A protein surface crowded with lysine and arginine poses a chemical problem: a binder must accommodate positive charges that are comfortable in water while reaching the nonpolar groups between them. The target here, large ribosomal subunit protein eL31A from Saccharomyces cerevisiae, has such a surface.

Target sequence: AGLKDVVTREYTINLHKRLHGVSFKKRAPRAVKEIKKFAKLHMGTDDVRLAPELNQAIWKRGVKGVEYRLRLRISRKRNEEEDAKNPLFSYVEPVLVASAKGLQTVVVEEDA

Starting minibinder, 76 residues: GIEEIINMPEDMINAMDQIPLEEIIIMYDDFMSKARQAYEETDSPEAKEEIEEMMEFVEGLLEIEEEDAAEEAANQ

Predicted complex (target, then binder):
């Protein structure tokens, strides 16, 4: 088996506490930063990229409310760019579920 | 139109922790200029609302980056 550089896991992020005290205008932008911070913590990469679907789910509803719990699929991948500063990056996607309450972290995929 | 700017907030989100704040401000200024133009060019109330929401989100993103950078400097 090779190195475990590439892995995909599903997580539930709880934004309730992370957005506590944040003004309505800034909740969606803060949620984006908190999701990136969460991914950096769990995957160990400085380079975190959010899927368009996730970005839209967060900010298109910003003035109308940000979801308190989100199910995320976070994939750590090798950076194929020439002259890449970071050898690995993390890619975060939304997982469409009726409720993320009670869901636990699972490993979806490891290096194939 | 809105198609010219719809991906710019995503580009900012993905780049913002990889580049210095001054470059983020440049991206912000570019987006806002294009967004204002798109706002004036569209006749659709729905499109205008979407552009306003994008502008509000991006403004908030920059404000948070500036606040976080200032807080980090003060706590160091």
């Amino acid at each position: 088996a090779g190195l475990k550089d590439v892995v995909t896991r599903e997580y539930t992020i709880n934004l309730h506490k992370r957005l506590h005290g944040v003004s309505f205008k800034k909740r969606a932008p803060r949620a984006v930063k908190e999701i990136k911070k969460f991914a950096k913590l769990h995957m160990g990469t400085d380079d975190v990229r959010l899927a368009p679907e996730l970005n839209q789910a967060i900010w298109k509803r910003g003035v109308k409310g940000v979801e308190y719990r989100l199910r995320l699929r976070i994939s750590r991948k090798r950076n194929e760019e020439e002259d890449a500063k970071n050898p690995l990056f993390s890619y975060v996607e939304p997982v469409l579920v009726a409720s993320a309450k009670g869901l636990q972290t699972v490993v979806v995929e490891e290096d194939a | 139109g809105i198609e010219e700017i719809i991906n710019m907030p995503e580009d900012m989100i993905n780049a913002m922790d990889q580049i210095p704040l001054e470059e983020i401000i440049i991206m912000y200024d570019d987006f806002m200029s294009k967004a204002r133009q798109a706002y004036e060019e569209t006749d659709s109330p729905e499109a205008k609302e979407e552009i306003e929401e994008m502008m509000e989100f991006v403004e908030g993103l920059l404000e948070i980056e500036e606040e976080d950078a200032a807080e980090e400097a003060a706590n160091q």

All structures and all gains or losses in binding are computed predictions, unchecked by experiment. Each variant is built from and compared with the template, the best design so far. Edited residues belong to the binder, and their contact partners to the target.

What happens with I13L in helix 1, plus I64D and D68E in helix 3? The starting design has no reliable placement on the target, so the old contacts are unknown.

Prediction: The variant ranks worse and is dropped. Its placement is also uncertain, so contacts cannot explain why.

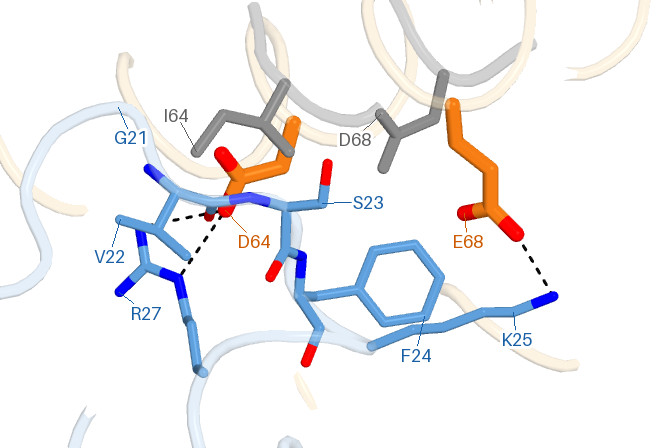
I64D and D68E near target Gly21, Val22, Ser23, Phe24, Lys25 and Arg27, with the old binder laid onto the new pose (old side chains gray, new orange, target residues blue). Only one of the repeated predictions is pictured each time, with dashes for its possible hydrogen bonds; the text follows the consensus of the predictions, so the two can differ.

How does I13L fare alongside D17V, which removes a charge from a loop? Neither old residue has known partners.

Prediction: The pair underperforms in silico, again without a trustworthy pose, and the template stays.

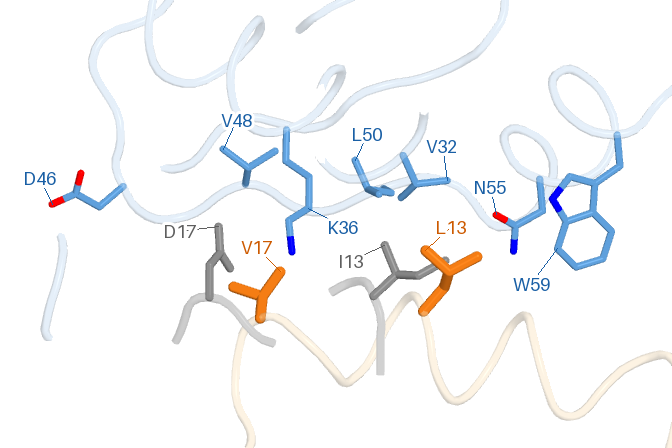
I13L and D17V with target Val32, Lys36, Leu50 and Asn55.

What about Q18H in the loop and F57M in helix 3, whose original contacts are likewise unknown?

Prediction: This variant ranks worse and is set aside. Losing the phenyl ring may matter, but there is no dependable structure to support that guess.

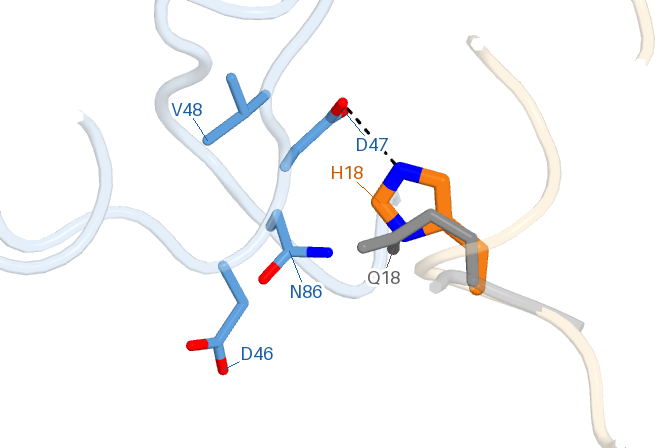
Q18H with target Asp46, Asp47, Val48 and Asn86.

What follows from two new aromatic rings, N14F in helix 1 and E65Y in helix 3? The polar residues they replace have no assigned contacts.

Prediction: The variant underperforms in silico and its position is unresolved. The starting design remains the template.

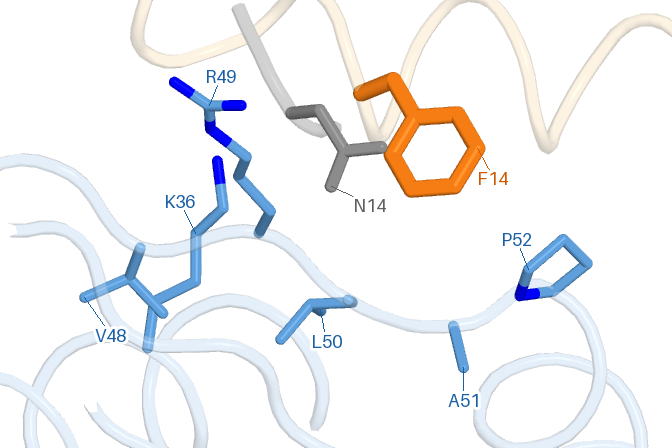
N14F with target Lys36, Arg49, Leu50 and Pro52.

Does I64V alone matter? It trims one carbon from a helix 3 residue whose partners are unknown.

Prediction: It ranks better and becomes the template. The binder now has a credible pose, with Val64 against target Lys26, Arg30 and Lys33. Their hydrocarbon stems plausibly suit a nonpolar neighbour, though the contacts do not reveal why valine beats isoleucine.

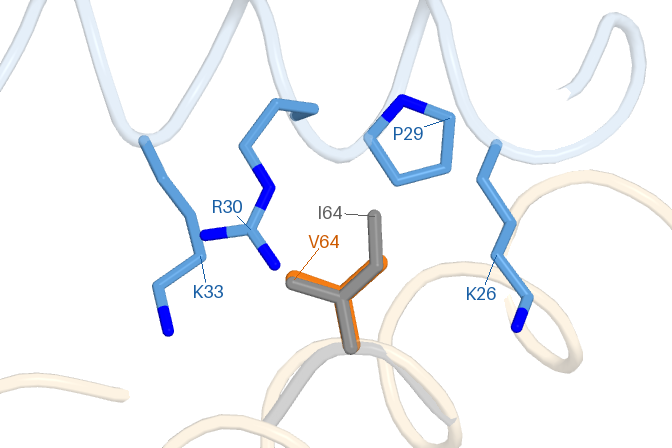
I64V with target Lys26, Pro29, Arg30 and Lys33.

What do E10M, D17E and V64Y do together? Glu10, in helix 1, rests on target Pro52, Asp17 forms salt bridges with Lys36 and Lys40, and Val64 meets Lys26, Arg30 and Lys33.

Prediction: The ranking is about level, so the template stays. Met10 adds Leu50 and Asn55, while Tyr64 adds Pro29 and a hydrogen bond to Arg30. However, Glu17 pairs only with Lys40, and binder Glu67 loses its bridge to Arg30. Gains and losses may cancel.

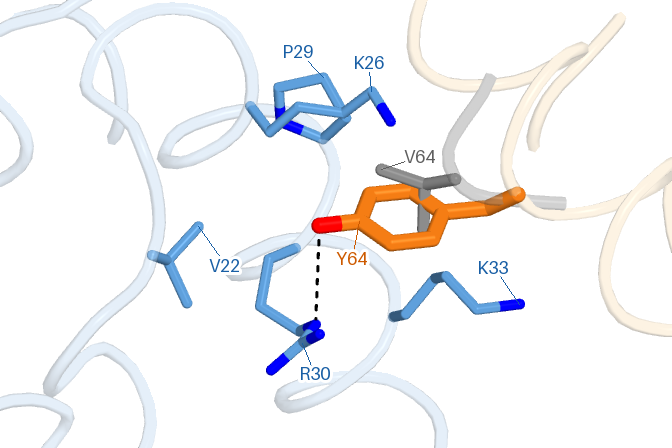
V64Y with target Val22, Lys26, Pro29, Arg30 and Lys33.

How do I6K and E10T affect helix 1? Ile6 has no lasting target contact, and Glu10 lies against Pro52.

Prediction: The variant outperforms the template in silico, and both edits carry forward. Thr10 keeps Pro52 and hydrogen-bonds to Asn55, while Lys6 only grazes Gln56. The new hydrogen bond is a plausible contributor, but neither edit is tested alone.

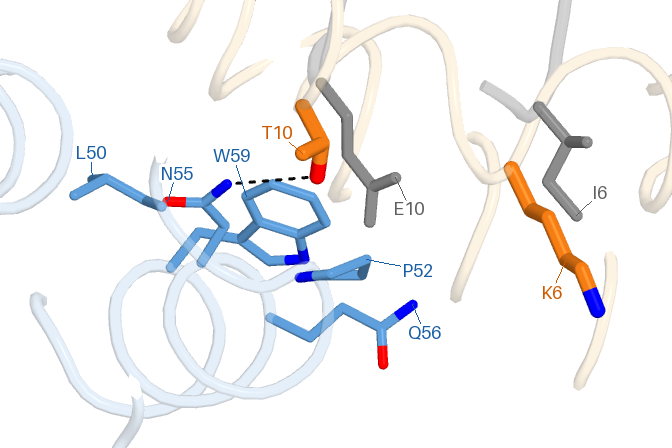
E10T and I6K with target Leu50, Pro52, Asn55, Gln56 and Trp59.

What does V64W change? In this template, Val64 touches target Lys26 and Lys33.

Prediction: It ranks about the same, and valine stays. Trp64 also reaches Val22, Pro29 and Arg30 and hydrogen-bonds to the Lys26 backbone, but binder Asp68 loses its salt bridge to Arg30. The position seems to tolerate bulk without rewarding it.

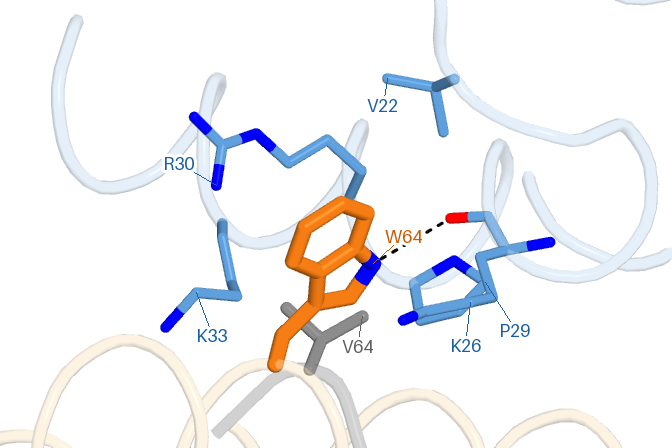
V64W with target Val22, Lys26, Pro29, Arg30 and Lys33.

What comes of combining K6S, P9V and E65Q? Lys6 brushes target Gln56, Pro9 in helix 1 sits against Trp59, and Glu65 forms a salt bridge with Lys33.

Prediction: The combination ranks slightly better and becomes the template. Ser6 hydrogen-bonds to Gln56, Val9 keeps the Trp59 contact, and Gln65 holds Lys33 through a hydrogen bond. Binder Thr10 loses its close contact with Pro52, and binder Gln18 its bond to Asn86. The small gain cannot be assigned to one edit.

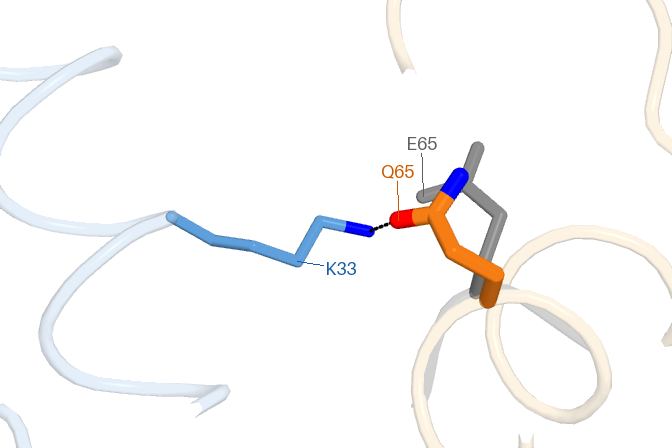
E65Q with target Lys33.

How do two aspartates, I13D and E67D, fare? Ile13 nestles against target Val32, Leu50 and Asn55, with its backbone bonded to Lys36. Glu67, in helix 3, lies along Lys26 and pairs with its charge.

Prediction: The variant ranks far worse and is discarded. Asp13 keeps Val32 and the backbone bond and hydrogen-bonds to Asn55, but loses Leu50. Asp67 retains only the salt bridge, and binder Ser6, Val9 and Met16 lose contacts too. A likely cost is stripping water from a carboxylate beside nonpolar residues, although E67D may share the blame.

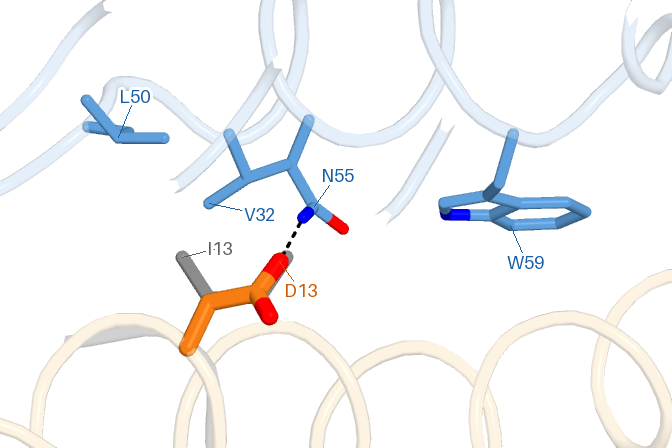
I13D with target Val32, Leu50, Asn55 and Trp59.

What about T10F, D17V and Q65E? Here Thr10 lightly touches target Leu50, Pro52 and Asn55, Asp17 bridges Lys36 and Lys40, and Gln65 hydrogen-bonds to Lys33.

Prediction: This set underperforms in silico by a wide margin and is dropped. Phe10 leans on Pro52 and Asn55, and Glu65 regains its salt bridge, but Val17 gives up both lysine pairings for a contact with Lys33. Losing those bridges is a plausible cause. Both variants containing D17V rank worse, though neither isolates it.

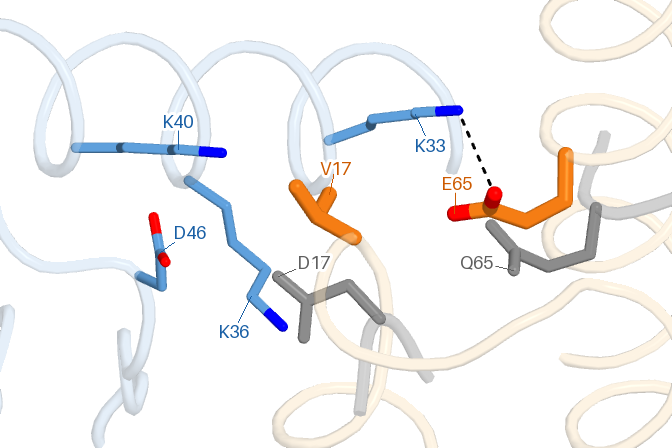
D17V and Q65E with target Lys33, Lys36, Lys40 and Asp46.

What is the effect of E53L in helix 3, where Glu53 makes only glancing contact with target Lys60?

Prediction: The edit ranks better and joins the template. Leu53 lies against Trp59 and Lys60, and binder Glu50 gains contact with Trp59 as Val9 loses it. Leucine probably covers the indole ring and lysine stem better than a loosely engaged carboxylate can.

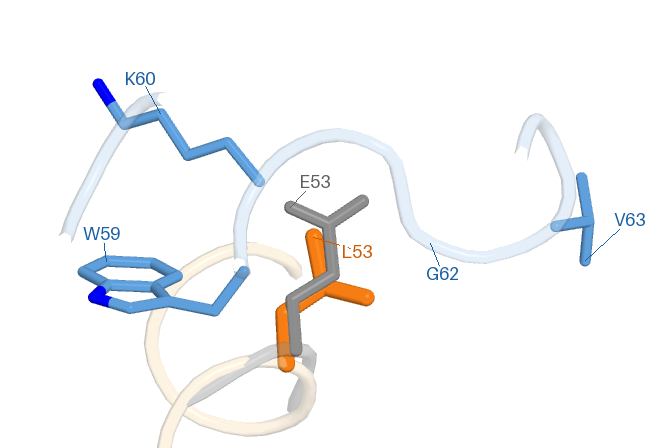
E53L with target Trp59, Lys60, Gly62 and Val63.

Does I13V make a difference? Ile13 contacts target Val32, Leu50 and Asn55, and bonds to Lys36 through its backbone.

Prediction: The result is roughly a tie, and isoleucine stays. Val13 preserves all those contacts, suggesting that either branched nonpolar side chain serves.

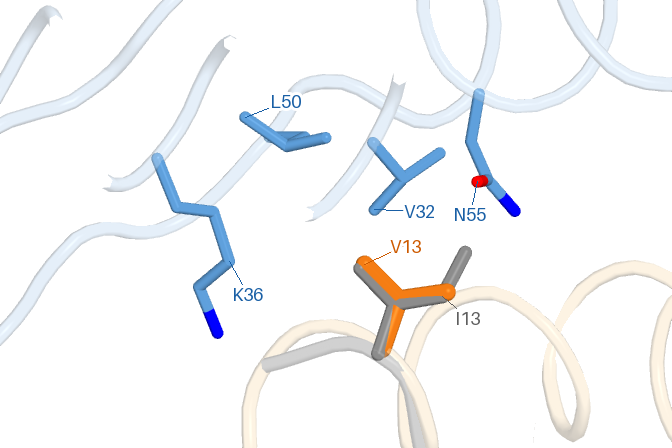
I13V with target Val32, Lys36, Leu50 and Asn55.

How do M54I and G60Y in helix 3 compare with the template? Met54 rests on target Trp59, and Gly60 skims Lys25 and Pro29.

Prediction: The rank hardly moves, and neither edit is kept. Ile54 still meets Trp59, and Tyr60 lies against Lys25 and Lys26. Helix 1 gains contacts, perhaps offset by looser packing of binder Leu53 with Lys60 and binder Glu67 with Lys26.

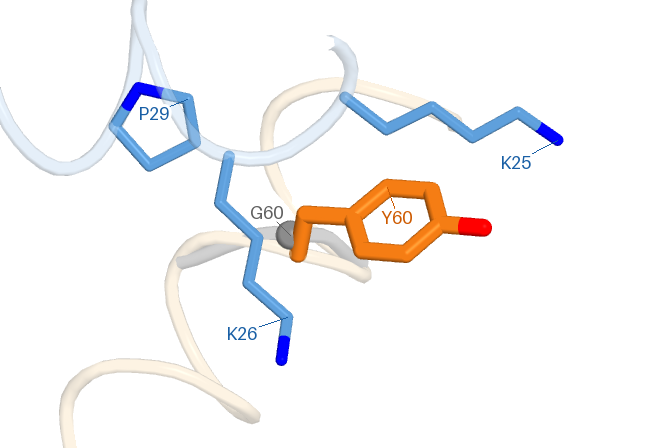
G60Y with target Lys25, Lys26 and Pro29.

What if S6K restores lysine where Ser6 hydrogen-bonds to target Gln56?

Prediction: The variant comes out about even, so serine remains. Lys6 only brushes Gln56 and Trp59, while binder Glu50 picks up a hydrogen bond to Gln56. The serine bond appears replaceable.

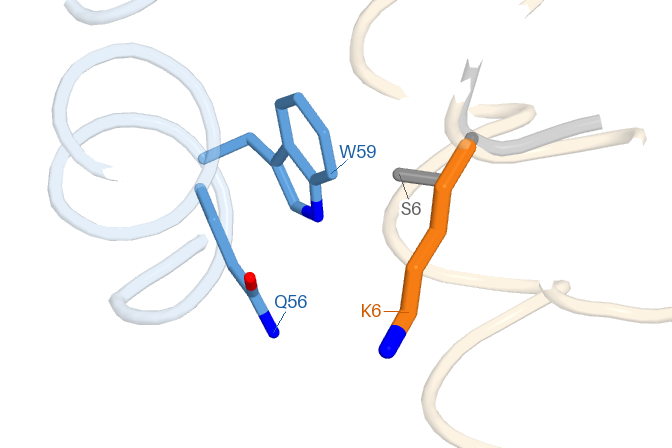
S6K with target Gln56 and Trp59.

What does E63Y do in helix 3, where Glu63 forms a salt bridge with target Lys25?

Prediction: The ranking is essentially unchanged, and the template stands. Tyr63 settles against Lys26, while binder Glu56 takes over the bridge to Lys25, which may cushion the loss.

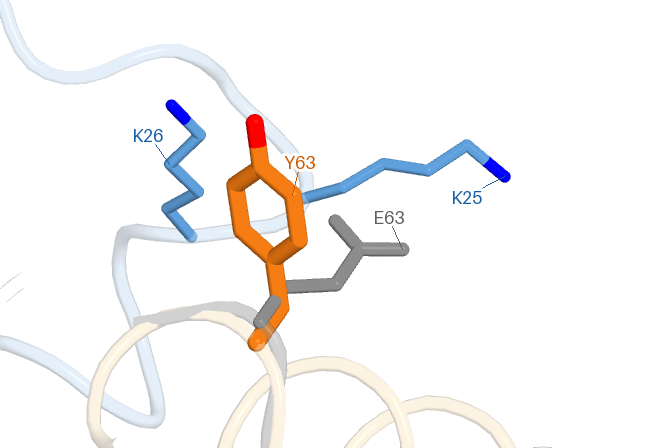
E63Y with target Lys25 and Lys26.

The best design overall carries I6S, P9V, E10T, E53L, I64V and E65Q. It ranks far better than the start, and its predicted interface is moderately confident.

Final sequence: GIEEISNMVTDMINAMDQIPLEEIIIMYDDFMSKARQAYEETDSPEAKEEIELMMEFVEGLLEVQEEDAAEEAANQ

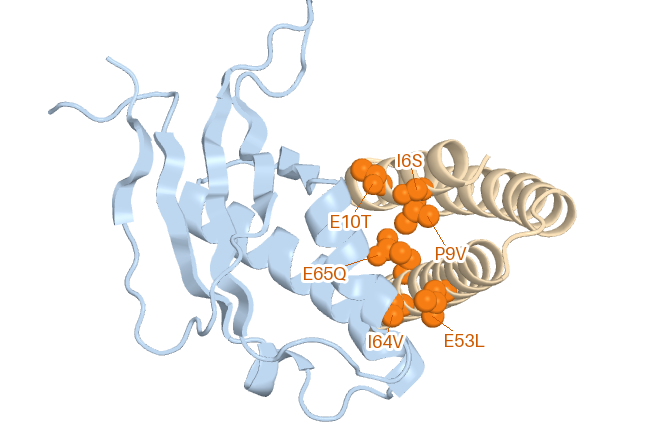
The final complex, with the target pale blue, the binder pale orange and side chains that differ from the start as orange spheres.

For this target, the predictions favor nonpolar contacts bordered by acidic residues. Binder position 13 suits isoleucine or valine against target Val32 and Leu50. Binder Leu53, Met54 and Phe57 cover target Trp59, with Phe57 also reaching Ala28, Pro29 and Val32. Valine at binder position 64 is enough beside target Lys26 and Lys33. Val64 and Leu53 have the clearest support, since each improves the ranking on its own.

Around these, the models favor an acid at binder position 17 facing target Lys36 and Lys40. Binder Glu63, Glu67 and Asp68 pair with target Lys25, Lys26, Arg30 and Lys33, though Glu63 is replaceable. Polar residues at binder positions 6, 10, 14, 18 and 65 supply hydrogen bonds. The main things to avoid, inferred from combined edits, are a carboxylate at position 13 and loss of the acid at 17. Aromatic rings at 60, 63 or 64 make new contacts, but the variants carrying them show no clear gain in predicted binding.